The target is the UPF0102 protein LEUCIP111803_00473.

Target sequence: MNRTASPDRAPDPHRIDSARRQGPGHNRALGARGEALAAEYLEGIGYHLLARNWRSGRAGELDLIARDGDEIVAIEVKTRSGLQAGHPLEAITLAKARRLRRLLLDWAHAHHERGAALRIDAIGILLRPDRAPDIHHLQGIS

Starting minibinder sequence: MSEKEREEKKAKRLFENIYRFYREYFKSLGFSDEEFNKRFTKFLKKFFKDNLGLLKLFLKFFKEKLE

Backbone model:
């Protein structure tokens, strides 16, 4: 803990401020907001969340892991604010989807889910200040 | 059945999932069929940029949808 006055201003991960320019803090808050919305959406359609922000150490990370019936699903969440070029999910490639599947296999082995059917989903979220979030779910990209 | 048939069946299912998603999404944005076709083709080329064989197969599936 700091022993004197804190020299740094830590970003507030819960503050989302469309009018203020806080580079890393804004992007981190945006991503956290999008992941929370995706998690809520998934539970609303019957998925059961198993993990959030799981890291495979050196290999990478999975945003959300959930069970959908008999399937274990990793869900890649892409969040954008404002009108940027392209849909949030346009950045996802087959190579990325295959890498996510390899990570999910690692998770399944480490968590006693060997033999489970595995699936990769993607959720794109567009957040705009005065509008409800746009949530788009692409089920089964791998 | 043959392994080739199973692989094409899997590819066709993936194509249908992606096609339905983008058809619905672009329709919600009010895109014409011509604008959808152009944007979806661009997406397929980006999504399969590292796999020309699958790109060609998916473009074939897409052409069949346009019939």
């Amino acid at each position: 803990m700091n022993r004197t006055a804190s020299p740094d201003r830590a970003p507030d991960p819960h503050r989302i401020d469309s009018a203020r320019r806080q580079g890393p803090g804004h992007n981190r808050a945006l991503g956290a907001r999008g992941e929370a919305l995706a998690a809520e959406y998934l539970e609303g359609i019957g998925y059961h969340l198993l993990a959030r922000n799981w890291r495979s150490g050196r290999a990478g990370e999975l945003d959300l892991i959930a069970r959908d019936g008999d399937e274990i699903v990793a869900i890649e969440v892409k969040t954008r604010s404002g009108l940027q070029a392209g849909h949030p999910l346009e950045a996802i490639t087959l190579a990325k989807a295959r890498r996510l599947r390899r990570l999910l296999l690692d998770w399944a082995h480490a968590h006693h889910e060997r033999g489970a059917a595995l699936r990769i989903d993607a959720i794109g979220i567009l957040l705009r200040p005065d509008r409800a979030p746009d949530i788009h779910h692409l089920q089964g990209i791998s | 059945m043959s392994e080739k048939e199973r692989e094409e069946k899997k590819a066709k299912r993936l194509f249908e999932n992606i096609y339905r998603f983008y058809r619905e999404y672009f329709k919600s944005l009010g895109f014409s069929d011509e604008e959808f076709n152009k944007r979806f083709t661009k997406f397929l080329k980006k999504f399969f940029k590292d796999n020309l064989g699958l790109l060609k197969l998916f473009l074939k599936f897409f052409k069949e949808k346009l019939e």

Every structure and every change in binding described here is computed by a model, not measured.

Say we engineer Asn17Glu, Phe21Leu, Phe43Asp and Phe47Leu into the starting binder, our baseline. Gain, loss, or no real change in predicted binding?

Result: Loss. In the baseline, the binder's Phe21 lies against target His87, Leu89 and His136 through Leu138, while its Phe47 covers target Ile92, Thr93 and Leu94. The candidate cannot be placed reliably, perhaps for want of those rings, though the new acidic residues may matter too.

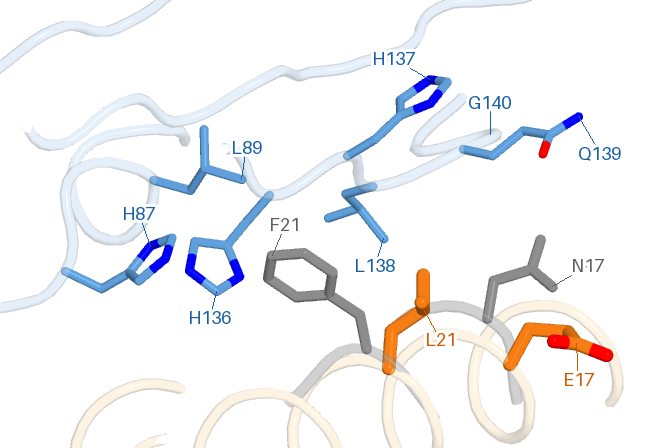
Phe21Leu and Asn17Glu overlaid on the baseline pose, with old side chains gray, new ones orange, and target residues, including His87 and Leu138, blue. Throughout, dashed lines are the polar contacts of just the one model drawn; the text counts only contacts that most of the models share.

Does predicted binding rise after Ile18Leu, Arg39Lys, Lys46Arg and Phe48Tyr?

Result: No, it falls. The binder's Phe48 rests on target Leu94 beforehand, and the other replaced residues only graze the target. Each swap is chemically mild, yet together they leave the binder's placement uncertain.

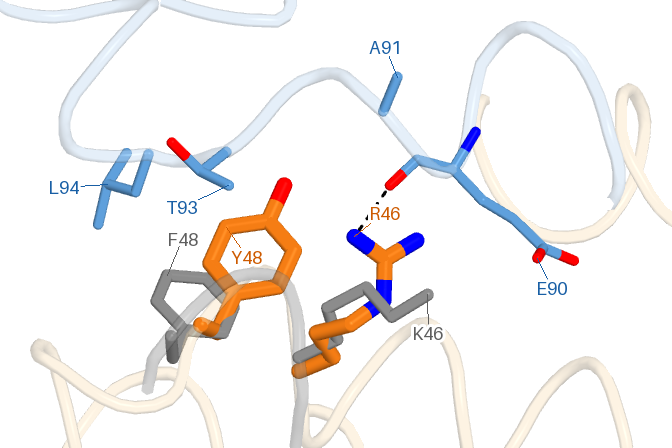
Lys46Arg and Phe48Tyr beside target Glu90, Thr93 and Leu94.

Is Tyr22Phe expected to raise binding?

Result: It is. On the binder's first helix, Tyr22 only brushes target His87, Leu89 and Glu90, whereas phenylalanine settles against Leu89 and Glu90. Removing the hydroxyl probably lets the ring sit closer without burying a polar group. This candidate becomes the baseline.

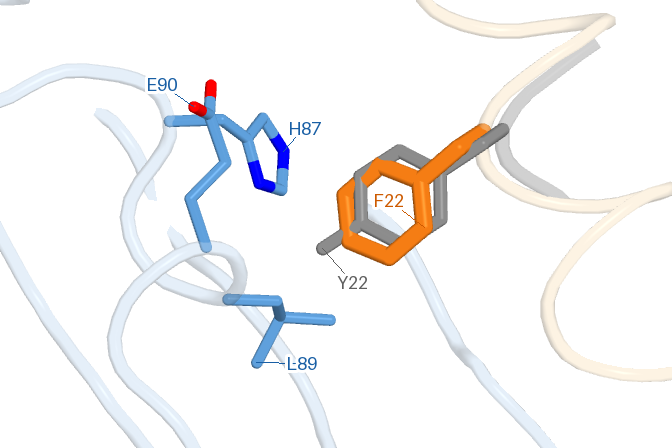
Tyr22Phe beside target His87, Leu89 and Glu90.

Suppose we introduce Arg39Leu. Is the prediction a gain, a loss, or no real change?

Result: A large loss. In this baseline, Arg39 on the binder's second helix forms a salt bridge with target Glu90. Leucine has no charge to offer, which may be why no dependable complex emerges.

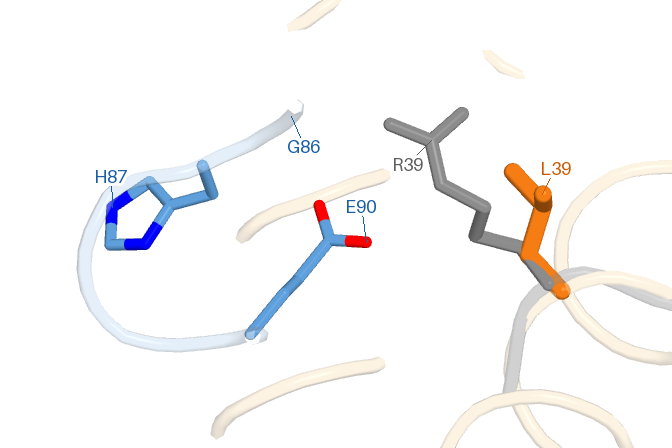
Arg39Leu overlaid on the baseline pose, near target Gly86, His87 and Glu90.

Does computed binding rise after Asn17Gln, Ile18Met, Phe26Asn and Ser28Glu?

Result: Yes, it rises sharply. The binder's Gln17 and Met18 both reach target Leu138, and the hydrogen bond from position 17 moves from the target backbone at Gly140 to Gln139. Where serine had no lasting partner, Glu28 forms salt bridges with target Arg128 and Arg131, despite the like charge of nearby Asp134. Binder Asn51 also meets target Leu94.

There are costs: position 26 lets go of target Glu90, and binder Phe21, Phe22 and Tyr25 lose target His137, Leu89 and His136, respectively. Longer reach and charge pairing plausibly outweigh these, but no single mutation can be credited. All four enter the baseline.

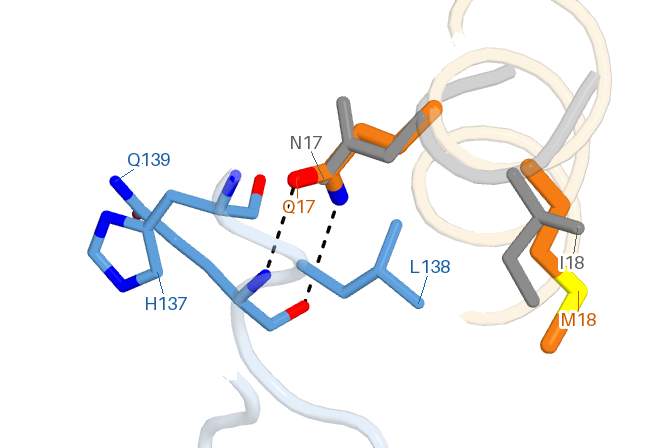
Asn17Gln and Ile18Met near target His137, Leu138 and Gln139, with the earlier binder overlaid on the new pose.

Do Phe21Val, Phe22Tyr and Phe47Ser raise modelled binding?

Result: They don't; they lower it greatly. Valine and serine are much smaller than the binder rings covering target Leu89 and Leu138 on one side and Ile92 through Leu94 on the other, and Tyr22 undoes an earlier gain. No clear binding arrangement remains.

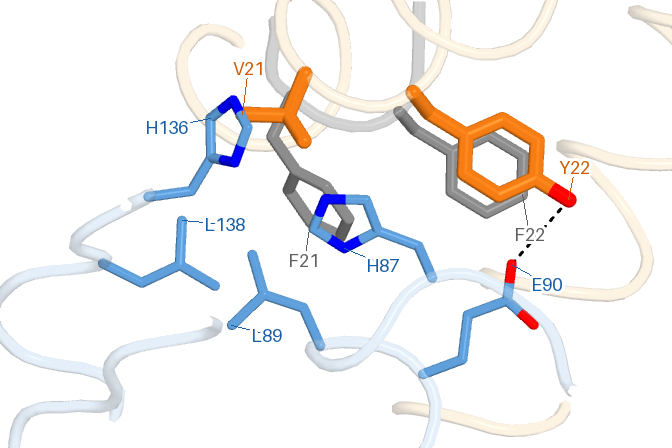
Phe21Val and Phe22Tyr beside target His87, Leu89, Glu90 and Leu138.

Say we build in Phe22Arg, Phe43Tyr, Phe47Ser and Asn51Leu. Should we expect a gain, a loss, or no real change?

Result: A large predicted loss. The baseline's Phe22 and Phe43 lean on target Glu90, and its Phe47 and Asn51 meet target Leu94. Arginine could in principle pair with Glu90, but the candidate's position is too uncertain to tell. Lost aromatic surface is a plausible cause.

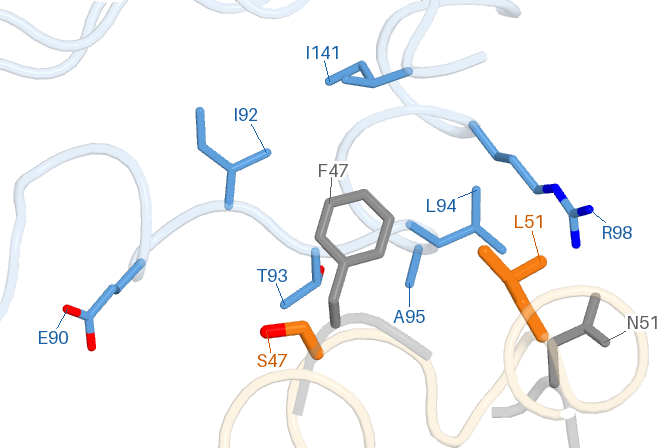
Phe47Ser and Asn51Leu overlaid on the baseline pose, near target Ile92, Thr93 and Leu94.

Does predicted binding rise after Phe47Tyr alone?

Result: No, it falls. Tyrosine keeps the contacts with target Ile92 through Leu94, including the backbone-to-backbone hydrogen bond with Leu94, and adds a hydrogen bond to the backbone of target Ile141. The contacts don't explain the drop, so an extra hydrogen bond is no guarantee of improvement.

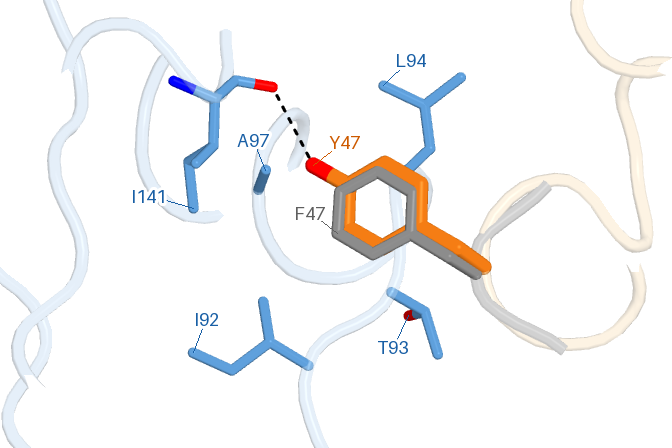
Phe47Tyr beside target Ile92, Leu94 and Ile141.

Does Phe48Ile raise computed binding?

Result: It doesn't; it lowers it. Phenylalanine rests against target Leu94, which isoleucine hardly reaches, and binder Asn51 loses touch with that leucine too. The shorter, branched side chain seems to leave this hydrophobic spot less well covered.

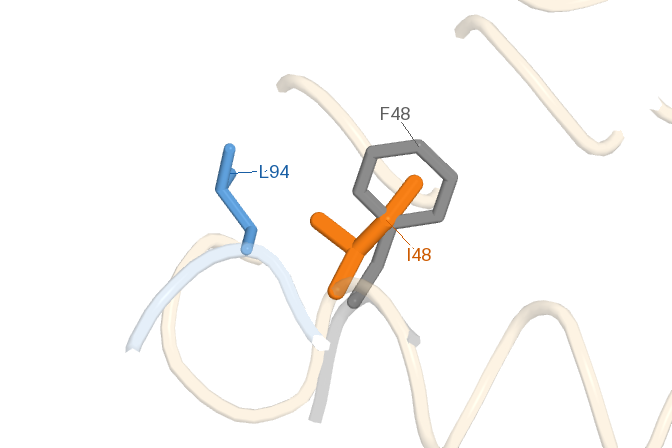
Phe48Ile beside target Leu94.

Suppose we make Gln17Leu, Phe21Lys, Phe48Trp and Asp50Val. Gain, loss, or no real change in modelled binding?

Result: A large loss. The candidate has no trustworthy placement. Leucine cannot supply glutamine's side-chain hydrogen bond to the backbone of target Gln139, and lysine would bring a charge beside target Leu89 and Leu138. Either could hurt, as could the bulkier ring facing target Leu94.

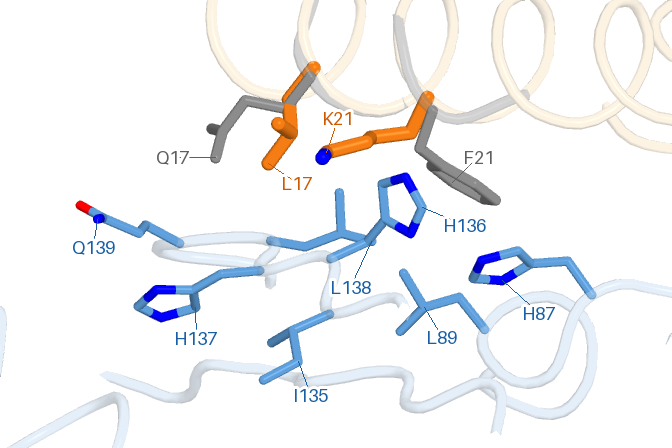
Phe21Lys and Gln17Leu overlaid on the baseline pose, near target Leu89, Leu138 and Gln139.

Is Leu14Phe predicted to raise binding?

Result: It isn't; predicted binding falls steeply. Both side chains, on the binder's first helix, contact target Ile141, so the contacts give no explanation. The larger, rigid ring may simply fit less well.

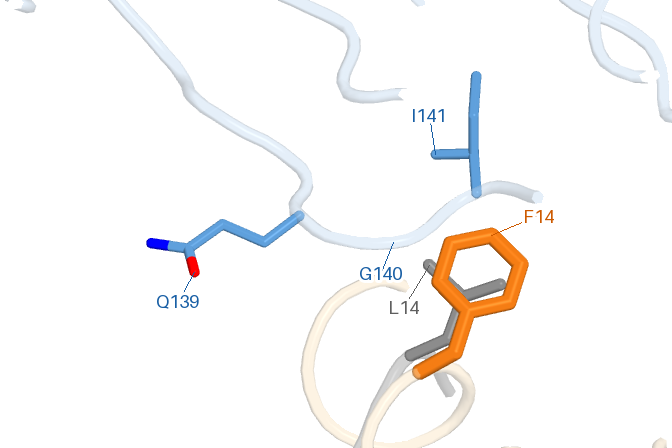
Leu14Phe beside target Gln139, Gly140 and Ile141.

Say we engineer in Phe21Leu, Tyr25Asn, Arg39Lys and Phe47Met. Is the computed outcome a gain, a loss, or no real change?

Result: A large loss. The baseline's Tyr25 lies against target Leu83, Gly86, His87 and Leu126 and hydrogen-bonds to the Gly86 backbone. With that ring gone, along with those at binder positions 21 and 47, no convincing complex appears. Arg39Lys seems a less likely culprit, since the arginine has no steady partner in this baseline.

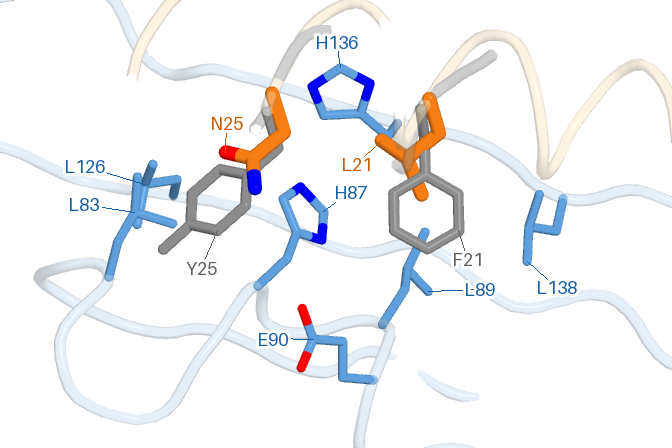
Phe21Leu and Tyr25Asn beside target Leu83, His87, Leu126 and His136.

Does modelled binding rise after Gln17Leu, Met18Phe, Glu28Lys and Asp50Met?

Result: No, it falls. Binder positions 17 and 18 still touch target Leu138, but the hydrogen bond to target Gln139 disappears. Reversing the charge at position 28 removes the salt bridges with target Arg128 and Arg131, and Met50, in a binder loop, finds no partner. The missing polar contacts probably contribute.

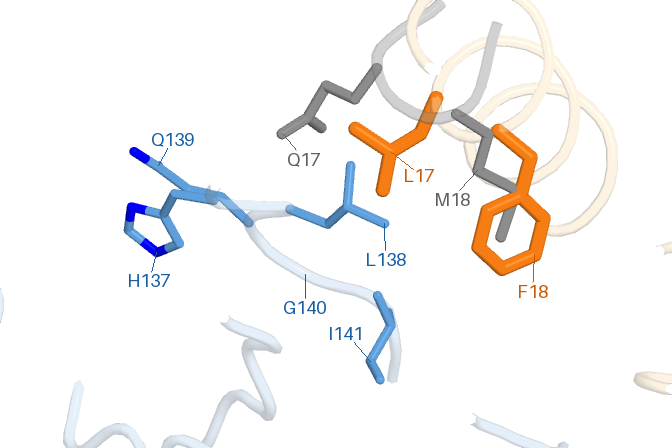
Gln17Leu and Met18Phe beside target Leu138 and Gln139.

Do Phe21His, Asn26Tyr and Phe47Tyr raise predicted binding?

Result: They do. The binder's His21 gives up target His87 and Leu89 but keeps a ring against His136 and Leu138, and hydrogen-bonds to His136 and the His137 backbone. Tyr26 bonds to the backbone of target His87, where asparagine made no lasting contact, and Tyr47 again bonds to that of target Ile141. Binder Phe22 now covers target His87 and Leu89, and binder Tyr25 gains target Pro88, although Asn51 leaves target Leu94.

Because Phe47Tyr alone is unfavorable, the gain presumably comes from the other mutations or from the combination. All three join the baseline.

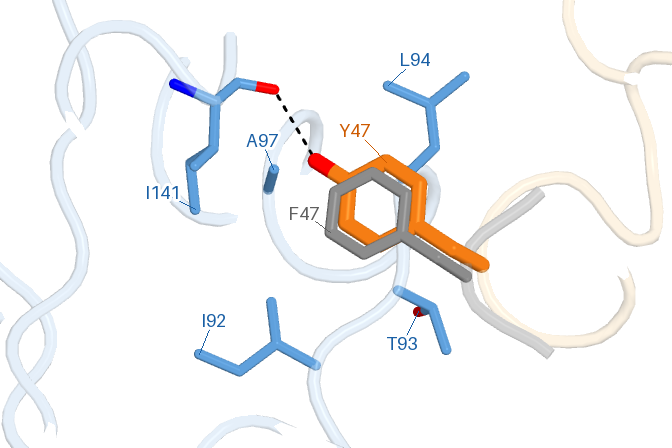
Phe47Tyr among target Ile92, Thr93, Leu94, Ala97 and Ile141.

Suppose we add Leu14Val, Phe43Trp, Tyr47Met and Phe48Trp. Gain, loss, or no real change in expected binding?

Result: A large loss. The binder's Val14 no longer reaches target Ile141, and its Met47 stays against target Ile92 through Leu94 but loses the hydrogen bonds to Leu94 and Ile141. The tryptophans keep the old partners, target Glu90 and Leu94. Binder Gln17 loosens against target Gln139, while Tyr25 and Tyr26 pick up target Leu126 and Glu90, respectively. Those additions apparently cannot offset the losses.

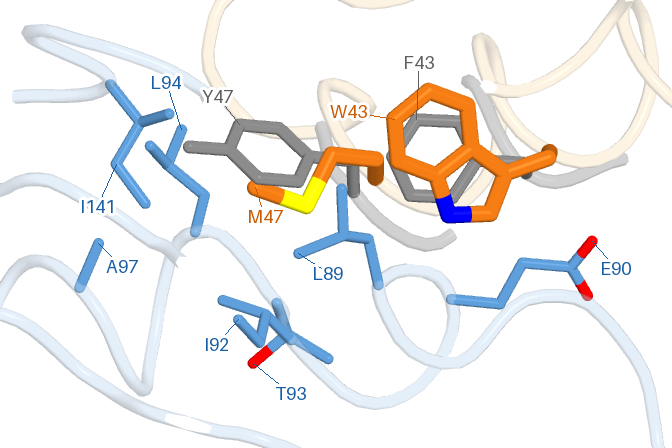
Tyr47Met and Phe43Trp beside target Glu90, Leu94 and Ile141.

Does computed binding rise after Leu29Arg?

Result: No, it stays about flat. The binder trades a hydrophobic contact with target Leu83 for a hydrogen bond to the backbone of target Gln84, seemingly an even exchange. The baseline keeps Leu29.

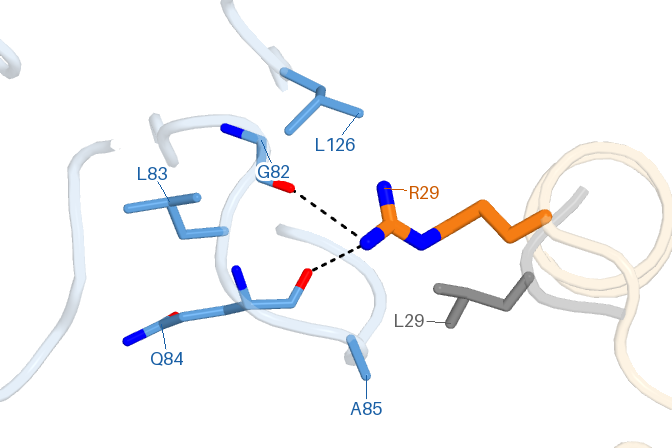
Leu29Arg beside target Leu83 and Gln84.

The best design overall carries Asn17Gln, Ile18Met, Phe21His, Tyr22Phe, Phe26Tyr (by way of asparagine), Ser28Glu and Phe47Tyr. It is predicted to bind far better than the start, through a confidently modelled interface.

Final sequence: MSEKEREEKKAKRLFEQMYRHFREYYKELGFSDEEFNKRFTKFLKKYFKDNLGLLKLFLKFFKEKLE

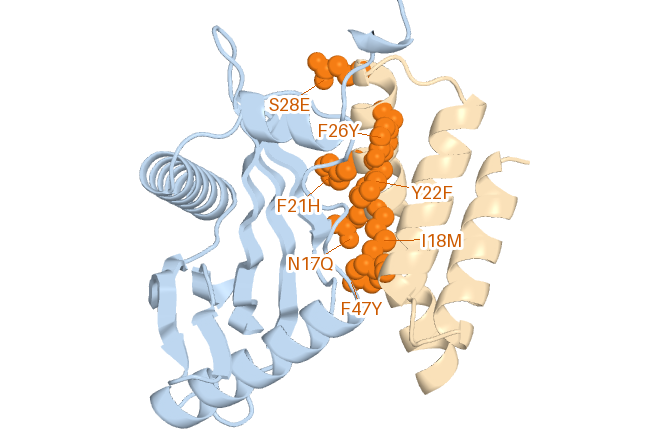
The final complex, with the target pale blue, the binder pale orange, and side chains that differ from the start as orange spheres.

So what does this target want from a binder? Along the binder's first helix, the predictions favor leucine at 14 against target Ile141, and a hydrogen-bonding glutamine at 17 with methionine at 18 beside target Leu138. Next come rings: histidine at 21 for target His136, hydroxyl-free phenylalanine at 22 for target Leu89, and tyrosines at 25 and 26 for the backbone of the target loop around His87. An acidic residue at 28 complements target Arg128 and Arg131. On the second helix, they favor aromatic residues at 47 and 48 over target Leu94, with Phe43 retained beside target Glu90.

The predictions argue against phenylalanine at binder position 14, isoleucine at 48, and removing Arg39 while it holds a salt bridge. Every candidate lacking a ring at 21 or 47 also fares worse, though always in company with other mutations. Tyrosine at 47 is favored only as part of a combination, so each new hydrogen bond is best judged within the whole interface.